# Computed mutation series for a minibinder against a bacterial nuclear transport factor 2 family protein

The target is a nuclear transport factor 2 family protein from Bacteria; the binder is a 73-residue minibinder.

Target sequence: MSTEDVVNHHLALFGAGDVDATMEDYTDDSVLILPDATLTGLSTIRAAFTDFYEGLFKPGTYEFTMDRTEVSGDTGYILWHSTNLGADVKLGTDTFVIRDGKIVVQTFAALIEEK

Starting binder sequence, the first parent sequence: MRYLWALMRLTAVLISFNPDPEAIEAAHRGRKKHPEVMLALAEYYLENVRTEEEKKEFAEEAMKIIEEFLKKQ

Structure prediction before any mutation:
Amino acid sequence: MSTEDVVNHHLALFGAGDVDATMEDYTDDSVLILPDATLTGLSTIRAAFTDFYEGLFKPGTYEFTMDRTEVSGDTGYILWHSTNLGADVKLGTDTFVIRDGKIVVQTFAALIEEK
Amino acid sequence: MRYLWALMRLTAVLISFNPDPEAIEAAHRGRKKHPEVMLALAEYYLENVRTEEEKKEFAEEAMKIIEEFLKKQ
């Protein structure tokens, strides 16, 4: 799968809120870098997506808008925003580093306005 | 007012410093069974904890608190 294909696959699974399918795009060496923490490996990354899909990004409870997508080599970049329960993500951004069809590094940052 | 985002940040710091499966499960069960405790921990974290050393100390103590509340069943 190309870099673009992996990023699009991830976004589709994120929208579906399917933790088992989401984790298929990661490995035990993968790193997810959040504003407050760096999560390494399948167990901790799975826990983060479980929290996303049970809370702020529970399927069917938010509206997501992609503002920009860029792919350069093995790197994917997105800018987005969303309207969520109890909060809005005024600006969200992720960067993905893809290797062998897997997300090996992902960053996530969001500007949250609570309602 | 900061409920969902605050809880997401709390989960991230807890599992970052307590990555074993039992601790991760306790953090998720704490959110379901004791959401008021989890929110109070999240608000304390966001207001008071800054350095990586402070995050580690907080994550360790917060897990003890969560596990204590889960035992009250």
């Amino acid at each position: 799968m190309s870099t673009e294909d992996v990023v699009n696959h991830h976004l589709a699974l994120f929208g579906a809120g399917d933790v088992d399918a989401t984790m298929e795009d990661y490995t035990d060496d993968s790193v997810l870098i959040l504003p407050d923490a760096t999560l390494t490996g399948l167990s901790t990354i799975r826990a983060a997506f479980t929290d996303f899909y049970e809370g702020l990004f529970k399927p069917g409870t938010y509206e997501f808008t992609m503002d920009r997508t860029e792919v350069s080599g093995d790197t994917g970049y997105i800018l987005w925003h969303s309207t969520n329960l109890g909060a809005d993500v005024k600006l969200g951004t992720d960067t993905f580093v893809i290797r062998d069809g897997k997300i090996v590094v992902q960053t996530f940052a969001a500007l949250i306005e609570e309602k | 007012m900061r409920y969902l985002w605050a809880l997401m940040r709390l989960t991230a710091v807890l599992i970052s410093f307590n990555p074993d499966p039992e601790a991760i499960e306790a953090a998720h069960r704490g959110r379901k069974k004791h959401p008021e405790v989890m929110l109070a921990l999240a608000e304390y974290y966001l207001e008071n904890v800054r350095t990586e050393e402070e995050k580690k100390e907080f994550a360790e103590e917060a897990m003890k608190i969560i596990e204590e509340f889960l035992k009250k069943q």

Structures and outcomes alike are computed by a structure prediction model, not measured, and may not reflect real binding.

## L4Y/I15F/R29E/K55A

For this binder, L4Y/I15F/R29E/K55A is predicted to hinder binding severely, so the parent sequence stands. In the parent, helix 1 residues Leu4 and Ile15 pack on target Gly55/Leu56 and Leu39/Thr44/Ala47. The side chain of Lys55, in helix 4, hydrogen-bonds to the backbone of target Asp36, while Arg29 has no steady contact. The design yields no reliable placement on the target. The larger aromatic rings may not fit, but the four mutations cannot be separated.

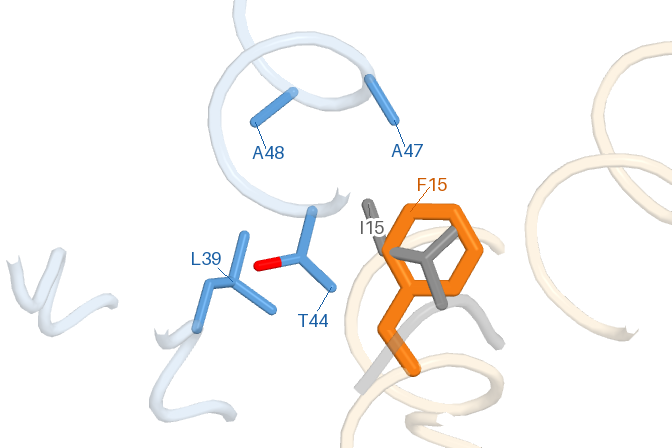
Close-up of I15F, with the old side chain in gray, the new one in orange and target residues Leu39, Thr44, Ala47 and Ala48 in blue. In every panel, a dashed line is a polar contact in that particular model; the discussion ignores those that don't recur across predictions.

## R2E/I15V/R31M/K32H

Status of R2E/I15V/R31M/K32H: predicted affinity greatly diminished versus the running best, and the parent sequence is kept. Arg2, in the N-terminal loop, packs on target Glu114; Arg31 and Lys32, in helix 2, form salt bridges with target Asp51 and Glu54. The model finds no dependable arrangement for the new side chains. A likely factor is charge: R2E places an acid near an acid, and R31M removes a positive partner.

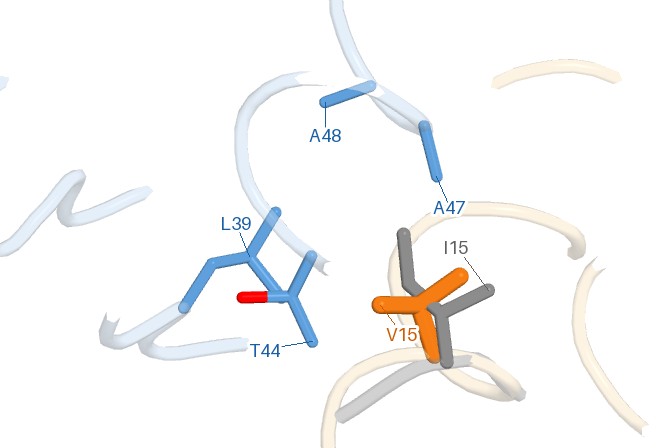
Close-up of I15V, laid onto the parent pose, with target residues Leu39, Thr44, Ala47 and Ala48.

## M8Q/V13I/H28E/R31I

M8Q/V13I/H28E/R31I seems to diminish affinity by a wide margin in the prediction, leaving the parent sequence in place. Met8 packs on target Phe52, Val13 lightly touches Asp36 and Ala37, and His28 grazes Thr50. Arg31 holds its salt bridge with Asp51. None of these contacts can be traced in the new design, whose position on the target is unresolved. Losing the positive charge opposite Asp51 is one plausible contributor among four changes.

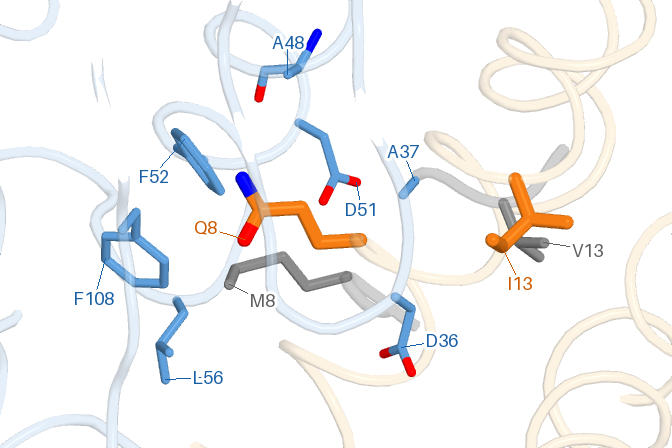
Close-up of M8Q and V13I, laid onto the parent pose, with target residues Asp36, Ala37, Ala48, Asp51, Phe52, Leu56 and Phe108.

## V13L/I24Y/H28Q/K32R

V13L/I24Y/H28Q/K32R in the binder, when compared with the running best, produces much looser predicted binding; the parent sequence is unchanged. Ile24, in helix 2, packs on target Ser43, Thr44 and Ala47, a surface of small residues. The modelled complex loses its defined interface. The bulk of Tyr24 could be a problem there. K32R keeps the positive charge facing Glu54, so charge loss does not explain this result.

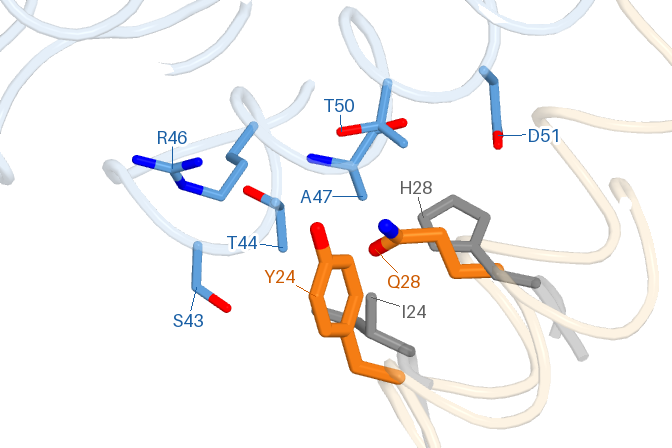
Close-up of I24Y and H28Q, with target residues Ser43, Thr44, Arg46, Ala47, Thr50 and Asp51.

## R9T/I15L/H28R/E54D

For this binder, R9T/I15L/H28R/E54D is expected to hinder binding strongly, and the parent sequence remains. Arg9, in helix 1, both packs on target Asp36 and forms a salt bridge with it; Thr9 has no charge to offer. Glu54, in helix 4, has no steady target contact. The design has no trustworthy docked position. Loss of the Arg9 charge is a reasonable suspect, though the group does not isolate it.

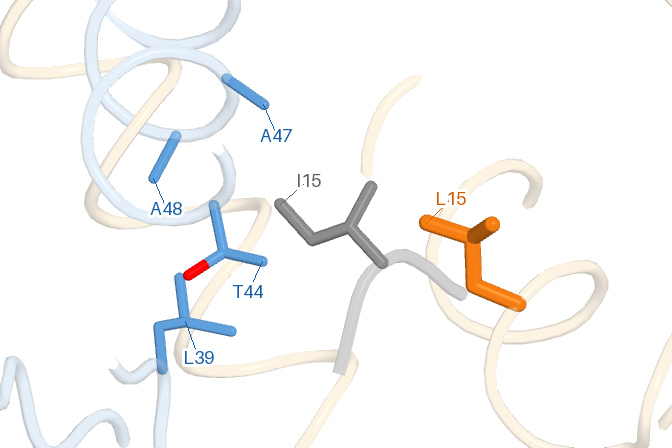
Close-up of I15L, laid onto the parent pose, with target residues Leu39, Thr44, Ala47 and Ala48.

## I15V/S16Y

Status of I15V/S16Y: computed affinity far below the running best, so neither mutation is carried forward. Ile15 packs on target Leu39, Thr44 and Ala47, and the side chain of its neighbor Ser16 hydrogen-bonds to the backbone of Thr38. With both changed, no clear binding arrangement emerges. Tyr is far larger than Ser and may crowd this stretch, while Val is slightly smaller than Ile; their shares are unknown.

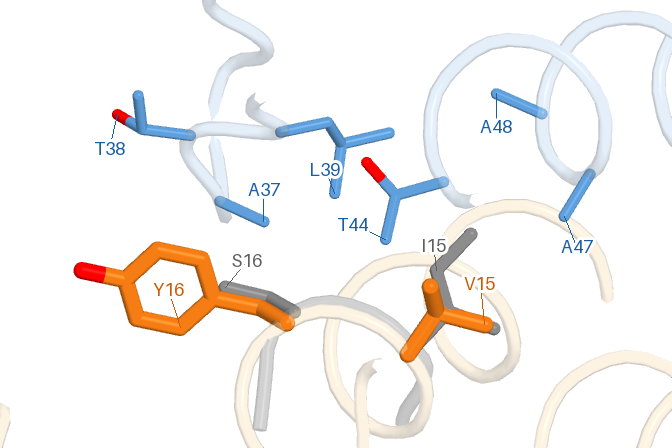
Close-up of I15V and S16Y, laid onto the parent pose, with target residues Ala37, Thr38, Leu39, Thr44, Ala47 and Ala48.

## W5M/P19S/R31V/K55S

W5M/P19S/R31V/K55S seems to diminish affinity heavily, according to the prediction, and the parent sequence holds. Trp5, in helix 1, packs on target Phe108 and Ile112. Pro19, in a loop, makes only light contact with Ser43 and Thr44. Arg31 and Lys55 supply polar contacts to Asp51 and the Asp36 backbone. The mutated binder is not placed consistently. The design trades a broad aromatic and two positive charges for smaller, uncharged groups, which probably weakens the interface.

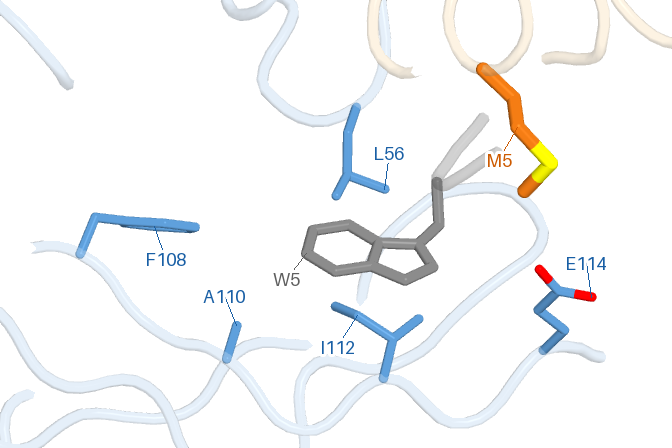
Close-up of W5M, laid onto the parent pose, with target residues Leu56, Phe108, Ala110, Ile112 and Glu114.

## V13L

V13L in the binder, when compared with the running best, produces looser predicted binding, a plain rather than extreme loss. The parent sequence keeps Val13. Both Val and Leu touch target Asp36 and Ala37 only lightly. The visible difference is elsewhere: Lys55 no longer hydrogen-bonds to the Asp36 backbone. The slightly larger Leu may disturb that nearby contact, but this is only an inference.

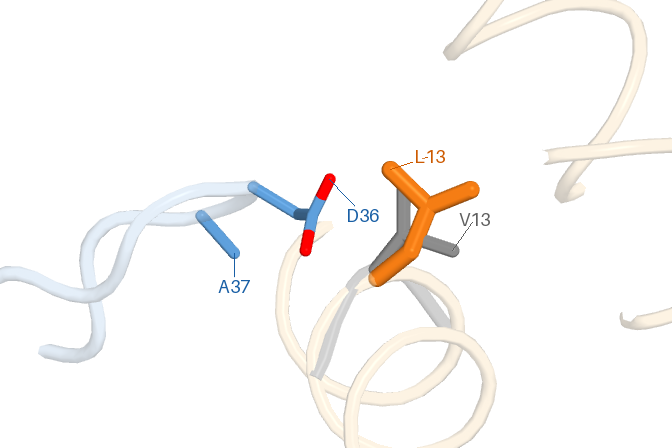
Close-up of V13L, with target residues Asp36 and Ala37.

## L4M/L7V/V13T/R31Q

For this binder, L4M/L7V/V13T/R31Q is modelled to hinder binding by a large margin; the parent sequence persists. Leu4 packs on target Gly55 and Leu56, while Leu7, also in helix 1, makes slight contact with Asp51. Gln31 is polar but cannot replace the charge of Arg31 opposite Asp51. The contacts of the new side chains are unresolved, so that charge loss is a possible cause, not an established one.

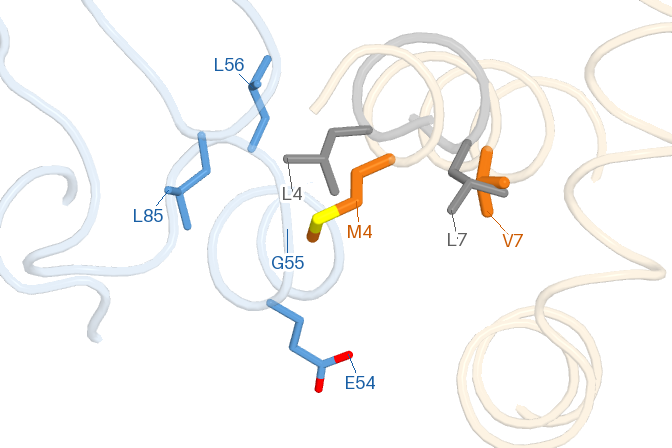
Close-up of L4M and L7V, laid onto the parent pose, with target residues Glu54, Gly55, Leu56 and Leu85.

## A12W

Status of A12W: predicted affinity improved over the running best, and Trp12 enters the parent sequence. Ala12, in helix 1, only brushes target Leu34, Ala37 and Leu39. Trp12 packs on Leu34, Pro35, Phe52 and Phe108, and His28 gains a hydrogen bond to Asp51. Because this is a single mutation, the improvement belongs to it. The large aromatic side chain probably covers more of this hydrophobic surface than Ala can.

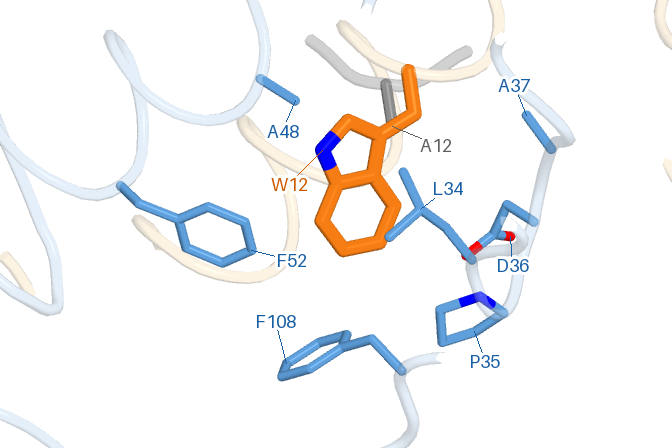
Close-up of A12W, with target residues Leu34, Pro35, Asp36, Ala37, Ala48, Phe52 and Phe108.

## L4F/R9E/R31V/Y45F

L4F/R9E/R31V/Y45F seems to diminish affinity drastically in the model, and the parent sequence with Trp12 stays. Arg9 and Tyr45, the latter in helix 3, both contact target Asp36, through a salt bridge and a hydrogen bond respectively. R9E sets a negative charge against that acid, and Y45F removes the hydroxyl. The design has no well-defined seat on the target. Charge repulsion at Asp36 is a sensible partial explanation.

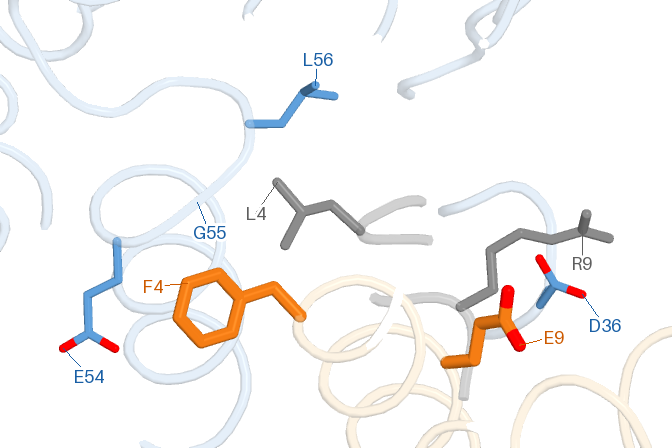
Close-up of L4F and R9E, laid onto the parent pose, with target residues Asp36, Glu54, Gly55 and Leu56.

## H28K/K55Q

H28K/K55Q in the binder, when compared with the running best, produces far looser predicted binding, so the parent sequence retains His28 and Lys55. His28 packs on target Ala47 and hydrogen-bonds to Asp51; Lys28 only skims Thr50. Gln55 barely meets Asp36 and loses the hydrogen bond to its backbone. Val13 and Ile24 also lose packing, on Asp36 and Ser43. New contacts from Tyr3, Met8 and Ser16 apparently do not compensate.

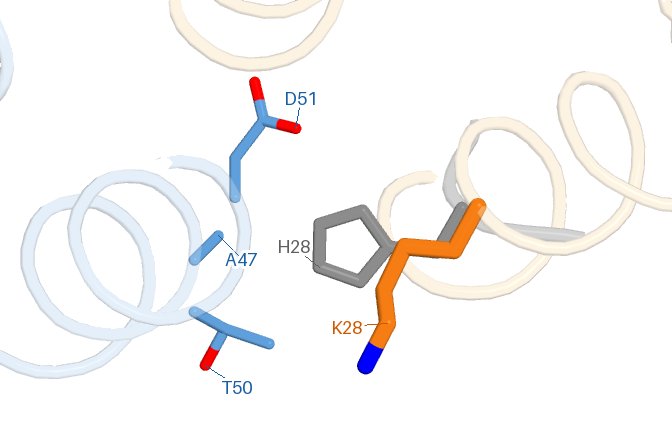
Close-up of H28K, with target residues Ala47, Thr50 and Asp51.

## L4M/R9N/W12L/V13R

For this binder, L4M/R9N/W12L/V13R is predicted to hinder binding severely, and nothing is carried forward. Trp12 packs on target Leu34, Pro35, Phe52 and Phe108; Leu12 is smaller and not aromatic. R9N removes a charge opposite Asp36, while V13R adds one close by. The model offers no stable interface to compare. Reduced hydrophobic cover at position 12 may contribute, but the mutations are not separated.

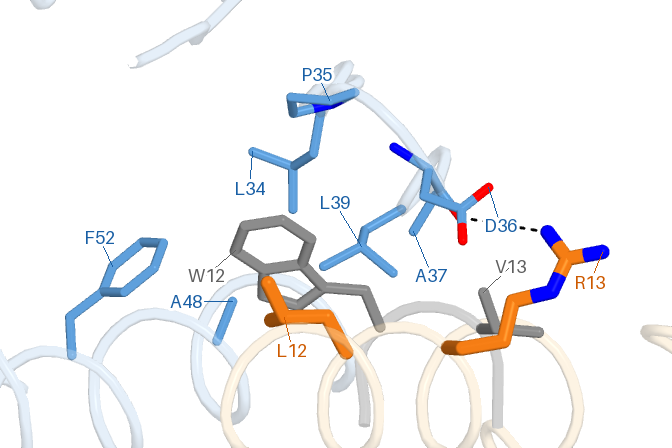
Close-up of W12L and V13R, with target residues Leu34, Pro35, Asp36, Ala37, Leu39, Ala48 and Phe52.

## L4A/H28L/G30A/K33E

Status of L4A/H28L/G30A/K33E: computed affinity improved over the running best, and all four mutations join the parent sequence. Ala4 packs on target Leu56 where Leu4 packed on Gly55. Leu28 gives up the hydrogen bond to Asp51 but packs on Ala47 and Thr50. Positions 30 and 33, in helix 2, have no steady target contact. Met8 gains packing on Leu56, and Lys32 a salt bridge with Glu54. Nonpolar Leu28 plausibly suits Ala47, though credit stays with the group.

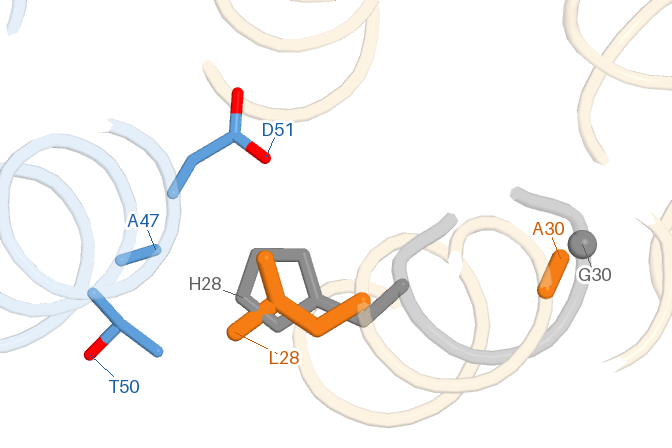
Close-up of H28L and G30A, with target residues Ala47, Thr50 and Asp51.

## M8S/S16A

M8S/S16A seems to enhance affinity in the prediction, and both mutations enter the parent sequence. Met8 packs on target Phe52 and Leu56; Ser8 instead hydrogen-bonds to Asp51. Ala16 loses the hydrogen bond to the Thr38 backbone and keeps only light contact around Ala37, Thr38 and Leu39. Ile15 gains packing on Ala47, and Arg31 on Asp51. A small polar residue at position 8 is compatible with the nearby acid, but the pair shares the credit.

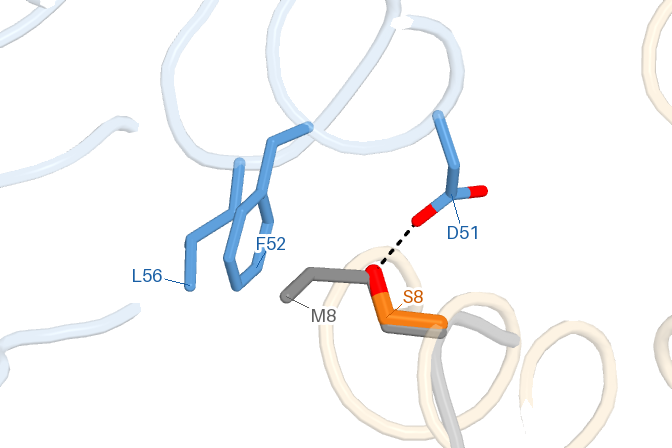
Close-up of M8S, with target residues Asp51, Phe52 and Leu56.

## S8R/T11K

S8R/T11K in the binder, when compared with the running best, produces far looser predicted binding; Ser8 and Thr11 remain in the parent sequence. Arg8 and Lys11 both form salt bridges with target Asp51, and Arg8 also packs on Phe52. Yet Ala4 loses packing on Leu56, Leu28 on Thr50 and Arg31 on Asp51. With Arg31 already there, the added positive charges may repel one another. The new contacts alone would not suggest so large a loss.

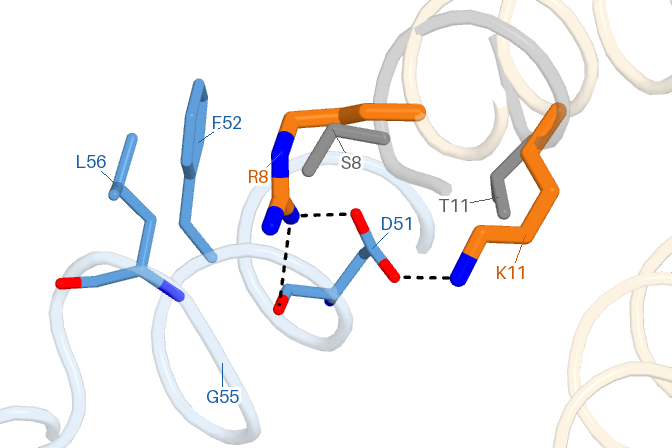
Close-up of S8R and T11K, with target residues Asp51, Phe52, Gly55 and Leu56.

## R9Y

For this binder, R9Y is expected to hinder binding greatly, and the parent sequence keeps Arg9. Tyr9 packs on target Pro35 but loses both the packing and the salt bridge with Asp36. Tyr3 and Trp12 gain packing on Glu114 and Ala48, while Ala4 and Trp5 lose theirs on Leu56 and Phe108. As a single mutation, this isolates the effect of the residue. The missing positive charge is the likeliest reason.

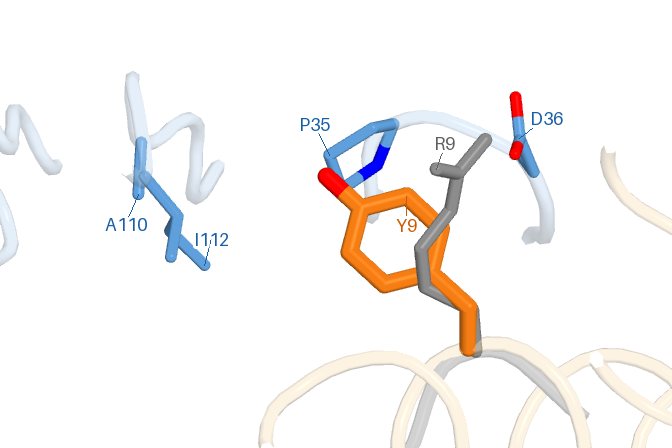
Close-up of R9Y, with target residues Pro35, Asp36, Ala110 and Ile112.

## R9K

Status of R9K: predicted affinity retained from the running best, with no clear gain, so the parent sequence still carries Arg9. Lys9 packs on target Asp36 and forms a salt bridge with it, just as Arg9 does. Trp5 also gains packing on Pro35. Keeping the positive charge probably explains the near-equal result.

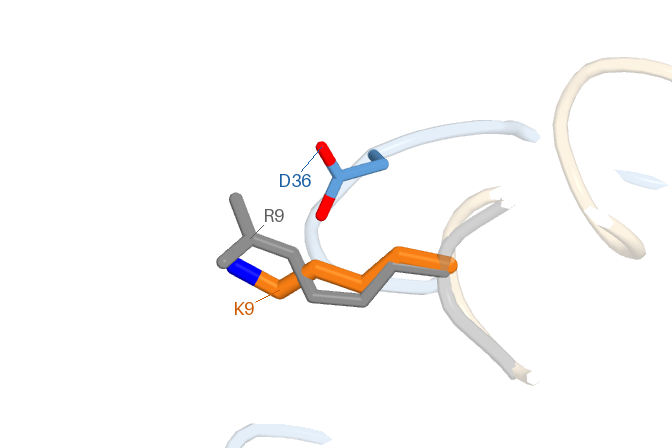
Close-up of R9K, with target residue Asp36.

## I15L/R31D

I15L/R31D seems to diminish affinity strongly in the model, and the parent sequence is unchanged. Arg31 packs on target Asp51 and forms a salt bridge with it; Asp31 would set two negative charges against each other. Ile15 packs on Leu39, Thr44 and Ala47, and Leu is a close match in size. No settled interface is predicted. Repulsion at Asp51 is the simpler explanation, but I15L is not tested apart from it.

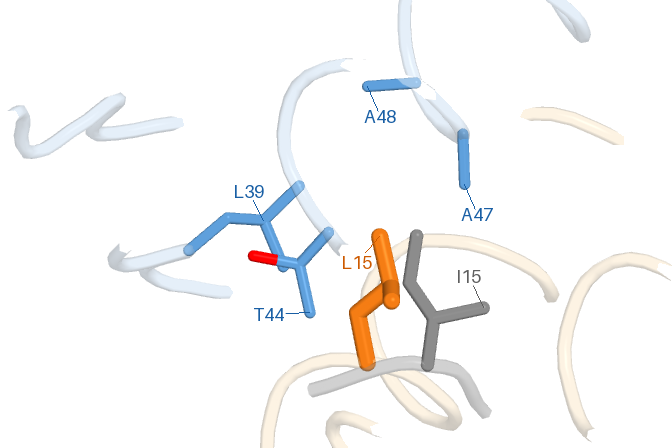
Close-up of I15L, laid onto the parent pose, with target residues Leu39, Thr44, Ala47 and Ala48.

## Overall best sequence

The overall best is the parent sequence reached with M8S/S16A. It carries L4A, M8S, A12W, S16A, H28L, G30A and K33E, and its predicted affinity is far better than that of the starting binder.

Final binder sequence: MRYAWALSRLTWVLIAFNPDPEAIEAALRARKEHPEVMLALAEYYLENVRTEEEKKEFAEEAMKIIEEFLKKQ

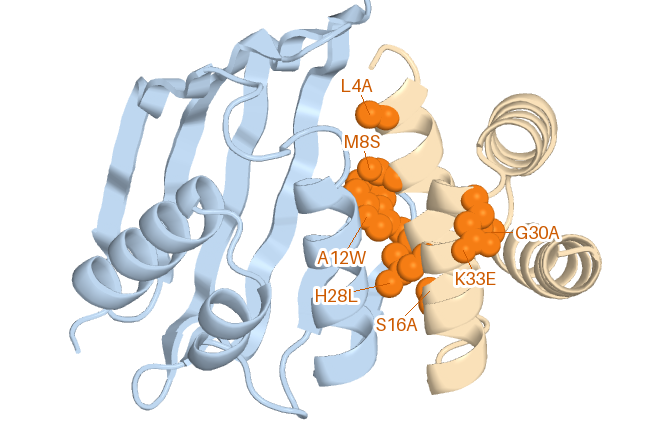
The whole final complex, with the target in pale blue, the binder in pale orange and the side chains that differ from the start as orange spheres.

## What this target wants from a binder

The predictions favor a broad hydrophobic face on helix 1. Trp12 has the clearest support, covering target Leu34, Pro35, Phe52 and Phe108. Trp5, against Phe108 and Ile112, is worth keeping, although its only replacement comes within a failed group. Ile15 suits Leu39, Thr44 and Ala47; Phe, Val and Leu all appear in weaker designs, but never alone. Val13 is preferable to Leu, as the single mutation shows.

Position 9 needs a positive charge facing Asp36: Lys performs about as well as Arg, whereas Tyr alone is strongly unfavorable. Arg31 likewise matches Asp51, and every design that replaces it does worse, always alongside other changes. Lys55 and Tyr45 are also best kept for their contacts with Asp36, with the same caution.

Small residues are accepted at positions 4, 8 and 16, where Ala, Ser and Ala belong to improved groups. Leu28 is likewise part of an improved group, while Glu, Gln, Arg and Lys there occur only in weaker ones. The predictions advise against acids facing Asp36 or Asp51, and against assuming that more positive charge near Asp51 always helps.